Side-chain choices in a minibinder against ketosteroid isomerase

The target is ketosteroid isomerase, and the binder is a helical miniprotein of 70 residues. Every structure and binding effect described here is predicted by computation, not measured.

Target sequence: MIQMHQDLLAKAYAAFNTRNIDAALAVMHPDIEWANLMQGGHVHGHEAVRDYWTHQWSIINPHVEPKKFQLDETGQIAVDVHLVVRDLDGNVMEDRMVQHIYIIKDDLIQRMDIKES

Starting design: SEQLRREVESLYEQVIAALKELLARTGDPKYSFQMIPVAMLLGFSKNEDSMENAKRYFQNFLAKLQKELQ

Predicted complex (target, then binder):
Amino acid sequence: MIQMHQDLLAKAYAAFNTRNIDAALAVMHPDIEWANLMQGGHVHGHEAVRDYWTHQWSIINPHVEPKKFQLDETGQIAVDVHLVVRDLDGNVMEDRMVQHIYIIKDDLIQRMDIKES
Amino acid sequence: SEQLRREVESLYEQVIAALKELLARTGDPKYSFQMIPVAMLLGFSKNEDSMENAKRYFQNFLAKLQKELQ
């Protein structure tokens, strides 16, 4: 069970890191709720995720590397992520560990929350 | 620490001022766009580690902007 969801999440991270919006949306539930790192709250649905990431990538260059996956007792998946954010000139703005918390529904990502570590 | 927060805020203000001057001199909209991630980084500066990261970034960026102003 967790291995199949790890593969799903790994695809999402790889798609994000390669700026492949269509590949990322293919693993997301139509009702996706994705944490808005820039403004807080969540963006809702595929079009909002596309718009959010397109805007984000026009002003910063983030890279997200999953390091560890854990299934919690509520059935949510916690991922330890090494986050490196560069400006568009390549200078490092952020280099830290964060935690992403996922809810999977119908074998698709339905929700992502960011937990500061 | 309160001292580190003041340093980060002071560097932020200097970076914004330098970007505004470069925007005024050159008319290049990239200097306006660069203010967005700078403000975002300040907003993330909530603990000692993130404030040290912001300080380092702002110091380095300010030095680059000051060279362009020469």
């Amino acid at each position: 069970m967790i291995q199949m969801h790890q593969d799903l999440l790994a695809k999402a991270y790889a798609a994000f890191n390669t700026r492949n919006i269509d590949a990322a949306l293919a693993v997301m539930h139509p009702d996706i709720e994705w944490a808005n790192l820039m403004q807080g709250g969540h963006v809702h649905g595929h079009e909002a995720v596309r718009d959010y990431w397109t805007h984000q990538w026009s002003i910063i260059n983030p890279h997200v590397e999953p390091k560890k996956f854990q299934l919690d007792e509520t059935g949510q998946i916690a991922v330890d992520v090494h986050l490196v954010v560069r400006d568009l000139d390549g200078n490092v703005m952020e280099d830290r560990m964060v935690q992403h918390i996922y809810i999977i529904k119908d074998d698709l990502i339905q929700r992502m929350d960011i937990k500061e570590s | 620490s309160e001292q580190l927060r003041r340093e980060v805020e002071s560097l932020y203000e200097q970076v914004i001022a330098a970007l505004k001057e470069l925007l005024a001199r050159t008319g290049d909209p990239k200097y306006s766009f660069q203010m967005i991630p700078v403000a975002m980084l300040l907003g993330f500066s909530k603990n000692e580690d993130s404030m040290e990261n912001a300080k380092r970034y702002f110091q380095n960026f300010l030095a680059k902007l000051q060279k362009e102003l020469q």

The binder rests on the target through its second and third helices. Along helix 2, Ile36 lies against target Ile59, Pro37 and Leu41 against target Met93, Met40 against target Met38 and Ile60, and Phe44 against target Leu37. From helix 3, Tyr57 hydrogen-bonds to target Asp87 and also touches target Asn91 and Met93. All mutations are in the binder, and each trial is compared with the reference, the best design up to that point.

Trial 1. The mutation p.Ile36Glu puts an acid in place of the helix 2 isoleucine that touches target Ile59. The mutant is classified as affinity-enhancing in the prediction and becomes the reference. Glu36 still meets target Ile59 and adds a hydrogen bond to target His55, while binder Tyr57 loses contact with target Asn91. Glutamate probably suits this site because its methylene groups preserve packing as its carboxylate reaches a polar partner.

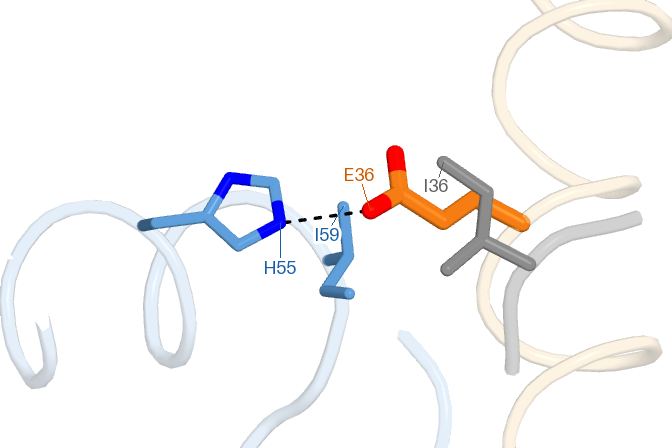
The p.Ile36Glu site with target His55 and Ile59, showing the old side chain in gray, the new in orange and target residues in blue. Only one of the repeated predictions is pictured each time, with dashes for its possible hydrogen bonds; some don't hold up in repeat predictions, and the text doesn't count them.

Trial 2. Next, p.Glu36His replaces the glutamate that engages target His55 and Ile59. The predicted effect on affinity is detrimental, and Glu36 stays. The variant cannot be placed reliably on the target, so no contacts are available to explain the result.

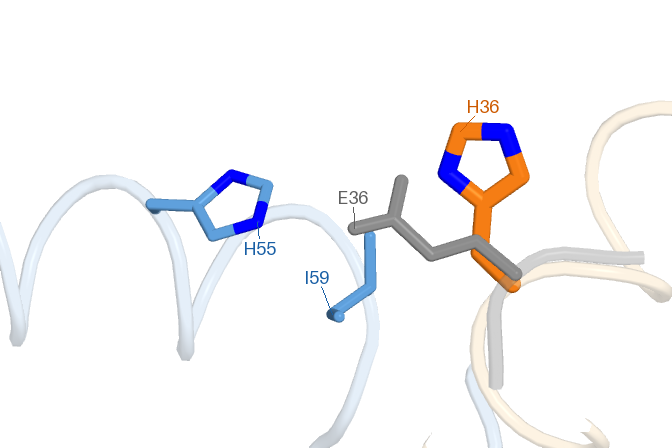
The p.Glu36His site with target His55 and Ile59.

Trial 3. The mutation p.Pro37Ala removes a helix 2 proline that, in the reference, rests against target Ile59, Ile60 and Met93. With alanine, predicted binding improves, and the mutation is kept. Ala37 only grazes the same residues, so added packing is an unlikely cause. The gain may arise within the binder, since proline disrupts helical backbone hydrogen bonding and alanine favors a helix.

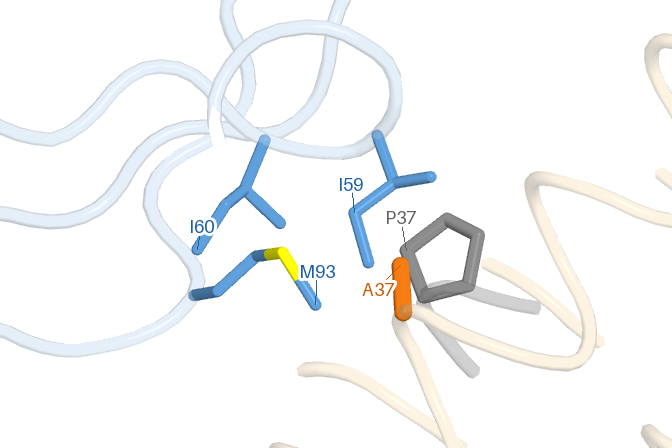
The p.Pro37Ala site with target Ile59, Ile60 and Met93.

Trial 4. In helix 3, p.Asn53Leu replaces an amide that hydrogen-bonds to target Glu94. The computed classification is affinity-neutral, and the reference keeps Asn53. Leu53 lies along target Met93, Glu94 and Asp95. Elsewhere, binder Glu36 gains packing with target Met38 and His55, and binder Tyr57 with target Asn91. The added packing may roughly repay the lost hydrogen bond.

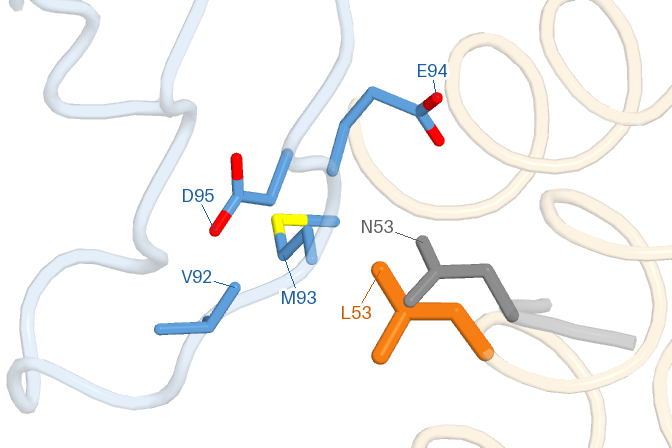
The p.Asn53Leu site with target Val92, Met93, Glu94 and Asp95.

Trial 5. The mutation p.Leu41Ile exchanges the helix 2 leucine touching target Met93 for its isomer. The expected effect on affinity is detrimental, so Leu41 remains. Ile41 touches the same methionine, and the contacts therefore do not explain the loss. Branching at the beta carbon may fit this helical position less well.

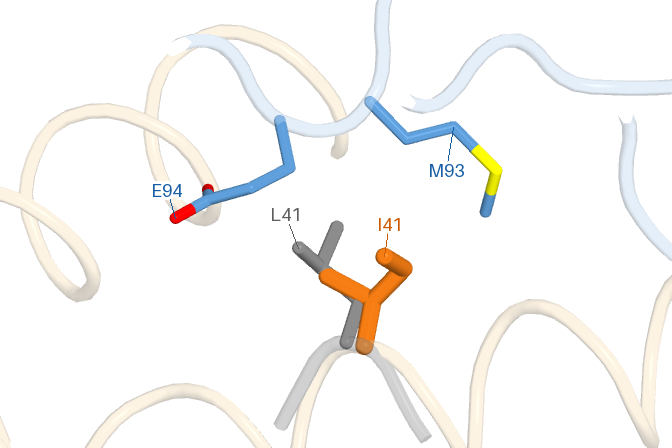
The p.Leu41Ile site with target Met93 and Glu94.

Trial 6. Further along helix 2, p.Phe44Gln substitutes an amide for the ring lying against target Leu37. With this mutation, modelled binding improves greatly, giving a new reference. Gln44 keeps that contact and hydrogen-bonds to the backbone of the same loop residue. Binder Leu41 also gains contact with target Glu94, and binder Arg56 bonds to the backbone of target Val92. The likely advantage is that an amide can satisfy a backbone polar group that a phenyl ring merely covers.

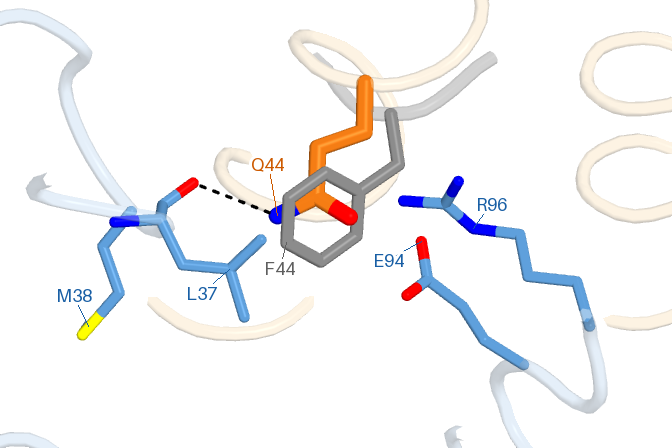
The p.Phe44Gln site with target Leu37, Met38, Glu94 and Arg96.

Trial 7. The mutation p.Lys64Gln neutralizes a helix 3 lysine that forms a salt bridge with target Asp89. The prediction classifies the mutant as affinity-reducing, and it is set aside. Gln64 only brushes target Asp89 and Asn91, which suggests that a neutral amide cannot stand in for a positive charge beside this acidic loop.

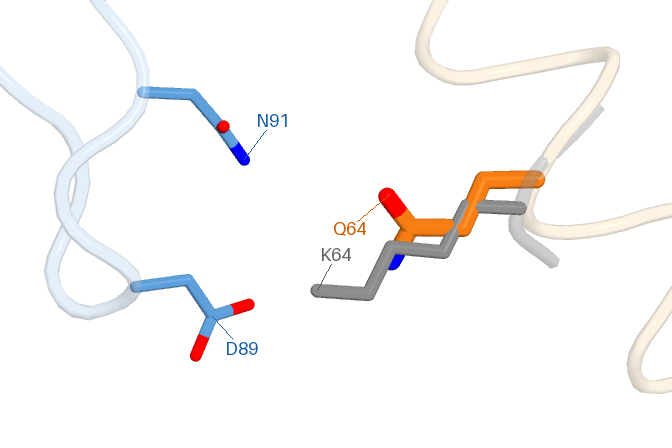
The p.Lys64Gln site with target Asp89 and Asn91.

Trial 8. In helix 2, p.Met40Glu introduces a charge where methionine nestles against target Met38 and Ile60. The computed effect on affinity is strongly detrimental, and the reference is unchanged. Glu40 retains contact with target Met38 but loses Ile60. Drawing a carboxylate out of water toward these nonpolar side chains is probably costly.

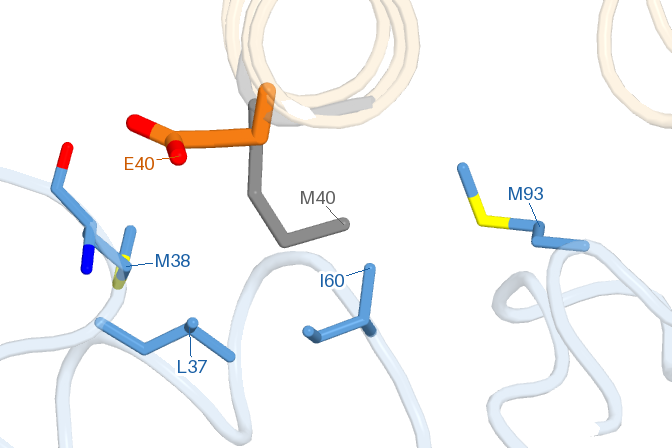
The p.Met40Glu site with target Leu37, Met38, Ile60 and Met93.

Trial 9. The mutation p.Tyr57Ile replaces the helix 3 tyrosine that bonds to target Asp87 and lies against target Val92 and Met93. With isoleucine, predicted binding weakens sharply, so Tyr57 stays. No dependable bound arrangement emerges. One tentative explanation is that isoleucine has neither the reach nor the hydroxyl to engage the aspartate.

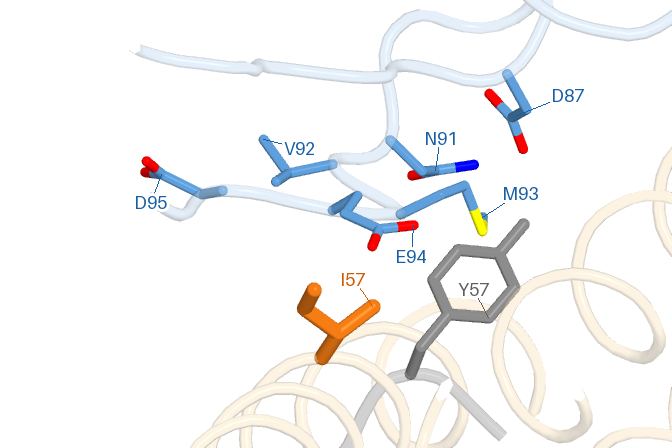
The p.Tyr57Ile site with target Asp87 and Asn91 through Asp95.

Trial 10. In helix 2, p.Phe33Leu trims an aromatic side chain that rests on target Ile59. The mutant is predicted to be affinity-neutral and is not carried forward. Leu33 touches the same isoleucine, suggesting that this nonpolar contact does not require a ring.

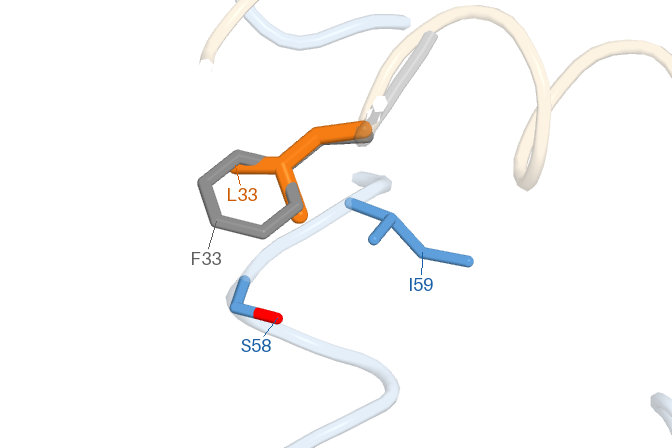
The p.Phe33Leu site with target Ser58 and Ile59.

Trial 11. The mutation p.Lys64Gly removes the side chain paired with target Asp89. The modelled effect on affinity is detrimental, and Lys64 is retained. Gly64 makes no lasting contact with the target. Glycine may also loosen the helix, but the missing salt bridge is the simplest explanation common to this trial and trial 7.

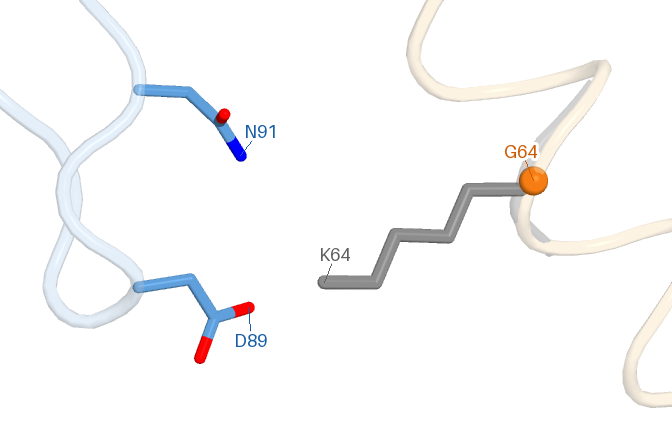
The p.Lys64Gly site with target Asp89 and Asn91.

Trial 12. The mutation p.Asn53Tyr enlarges a residue that, in the current reference, hydrogen-bonds to the backbone of target Met93. With tyrosine, binding is expected to weaken greatly, and Asn53 stays. The variant's placement is too uncertain for its contacts to be read. Since leucine is tolerated here, the trouble may be fitting a large, rigid ring against the target strand.

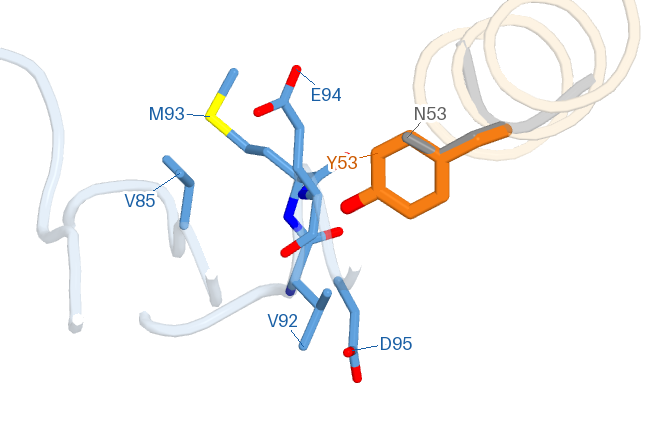
The p.Asn53Tyr variant laid onto the reference pose, with target Val85 and Val92 through Asp95.

Trial 13. The mutations p.Ser10Glu and p.Ala37Leu are made together. Binder Ser10, in helix 1, has no persistent target contact, and binder Ala37 grazes target Ile59, Ile60 and Met93. The predicted classification is strongly affinity-reducing, and neither is kept. Glu10 also lacks a persistent contact. The new leucine meets target Ile60 and Met93, while binder Tyr57 loses its packing against target Asp87 and Val92. Bulk at binder position 37 may disturb the seating of the tyrosine, although the mutations are not tested separately.

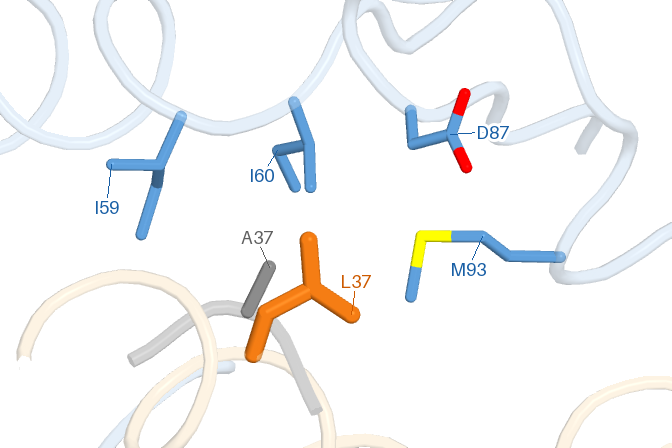
The p.Ala37Leu site with target Ile59, Ile60, Asp87 and Met93.

Trial 14. In helix 2, p.Phe33Val and p.Met40Tyr alter the ring touching target Ile59 and the methionine touching target Met38 and Ile60. Their predicted effect on affinity is beneficial, and both enter the reference. Val33 still meets target Ile59. Tyr40 keeps the methionine's partners, extends to target Leu37 and Glu94, and hydrogen-bonds to the latter, while binder Gln44 gives up its packing against target Leu37. Tyrosine plausibly covers the nonpolar patch and bonds at its polar edge, but the gain can be assigned only to the pair.

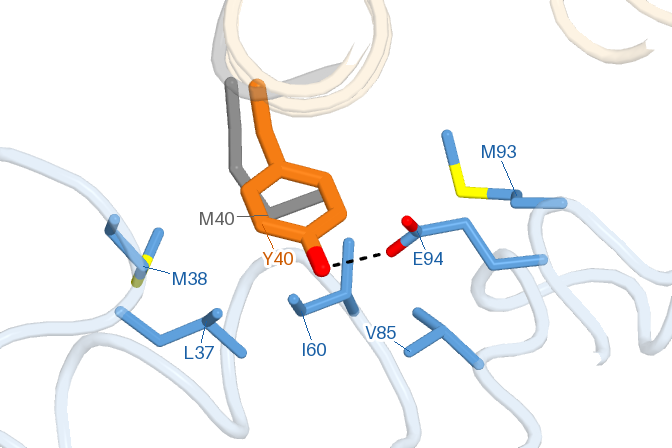
The p.Met40Tyr site with target Leu37, Met38, Ile60, Val85, Met93 and Glu94.

Trial 15. The mutation p.Tyr57Ala cuts back the side chain that bonds to target Asp87 and rests on target Met93. With alanine, computed binding weakens markedly, and the reference stands. Ala57 scarcely reaches target Val92 and Met93. Binder Ala37 and Phe61 gain contact with target Met93, and Phe61 with target Asn91, but the hydrogen bonds from binder Glu36 to target His55 and from binder Arg56 to target Val92 disappear. Together with trial 9, this suggests that the tyrosine helps position the wider interface.

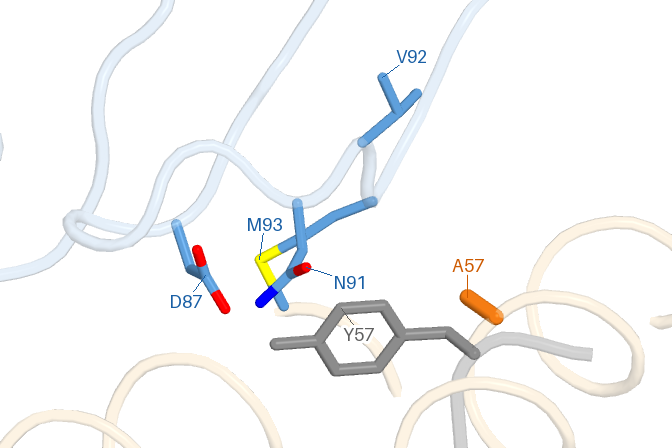
The p.Tyr57Ala site with target Asp87, Asn91, Val92 and Met93.

Trial 16. In helix 3, p.Arg56Val replaces the arginine bonded to the backbone of target Val92. No appreciable effect on affinity is expected, and the reference keeps Arg56. Val56 has no sustained contact with the target. The arginine's bond therefore seems to contribute little, perhaps because immobilizing a long, flexible side chain offsets its benefit.

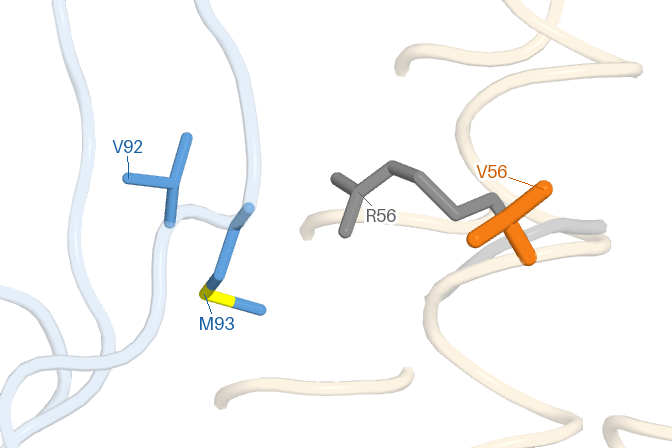
The p.Arg56Val site with target Val92 and Met93.

Trial 17. The mutations p.Gln34Lys and p.Gln44Phe both fall in helix 2. Gln34 lightly touches target Asp89, while Gln44 lies against target Glu94 and hydrogen-bonds to target Arg96 and the backbone of target Leu37. The mutant is classified as strongly affinity-reducing in the prediction and is dropped. Lys34 forms a salt bridge with target Asp89, and binder Ser50 gains contact with target Arg96. Phe44, however, only rests against target Leu37, and binder Tyr40 loses its interactions with target Leu37 and Glu94. Trial 6 points to the phenylalanine as the likelier cause, though the lysine's own effect is unknown.

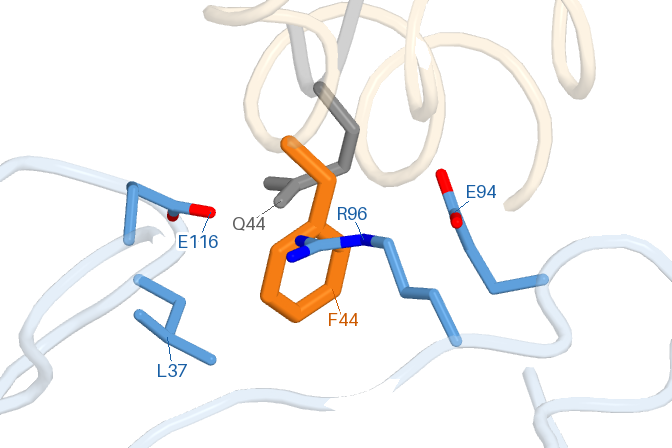
The p.Gln44Phe site with target Leu37, Glu94, Arg96 and Glu116.

Trial 18. Here p.Tyr40Trp accompanies p.Asn53Arg. Tyr40 covers target Leu37, Met38 and Ile60 and bonds to target Glu94, while Asn53 bonds to the backbone of target Met93. With both mutations, predicted binding weakens, and neither is adopted. Trp40 keeps the nonpolar contacts and reaches target Val85 but loses Glu94. Arg53 forms a salt bridge with that glutamate, yet lies against the like-charged target Arg96. Binder Leu41 and Gln44 also lose contact with target Glu94, and binder Arg56 loses its backbone bond. Lost hydrogen bonds and charge repulsion may both contribute.

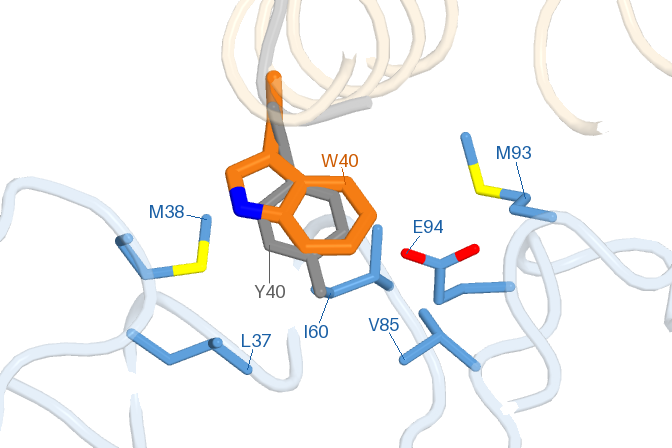
The p.Tyr40Trp site with target Leu37, Met38, Ile60, Val85, Met93 and Glu94.

The highest-ranked design is the reference from trial 14, carrying p.Phe33Val, p.Ile36Glu, p.Pro37Ala, p.Met40Tyr and p.Phe44Gln. It is predicted to bind far better than the starting design, and its interface is modelled with confidence.

Final design: SEQLRREVESLYEQVIAALKELLARTGDPKYSVQMEAVAYLLGQSKNEDSMENAKRYFQNFLAKLQKELQ

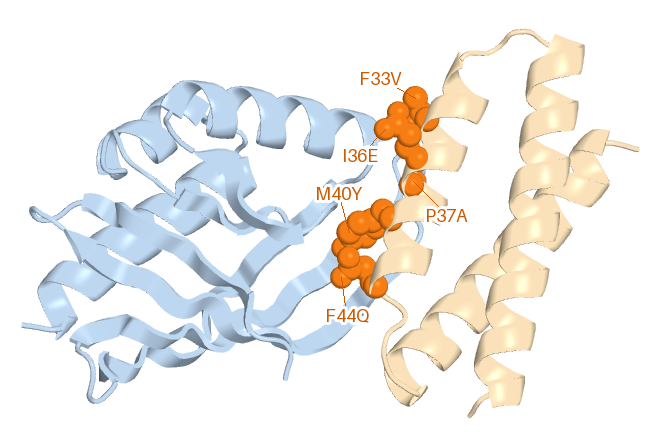
The whole final complex, with the target in pale blue, the binder in pale orange and side chains that differ from the start as orange spheres.

Against this target, the predictions favor nonpolar packing bordered by well-placed polar groups. On binder helix 2, they favor a nonpolar residue at 33 against target Ile59, glutamate at 36 for target His55, a small helix former at 37, and leucine at 41 against target Met93. Tyrosine at binder position 40, tested alongside Val33, spans the nonpolar patch and reaches target Glu94, while glutamine at 44 bonds to the target's Leu37 backbone and Arg96. On binder helix 3, they favor Tyr57 for target Asp87 and Lys64 for target Asp89, whereas position 56 tolerates valine and position 53 accepts asparagine or leucine.

The predictions disfavor a binder with histidine at 36, proline at 37, glutamate at 40, isoleucine at 41, phenylalanine at 44, tyrosine at 53, a smaller aliphatic residue at 57, or no positive charge at 64. Leucine at 37, tryptophan at 40 and arginine at 53 also warrant caution, although the evidence against them comes only from paired mutations.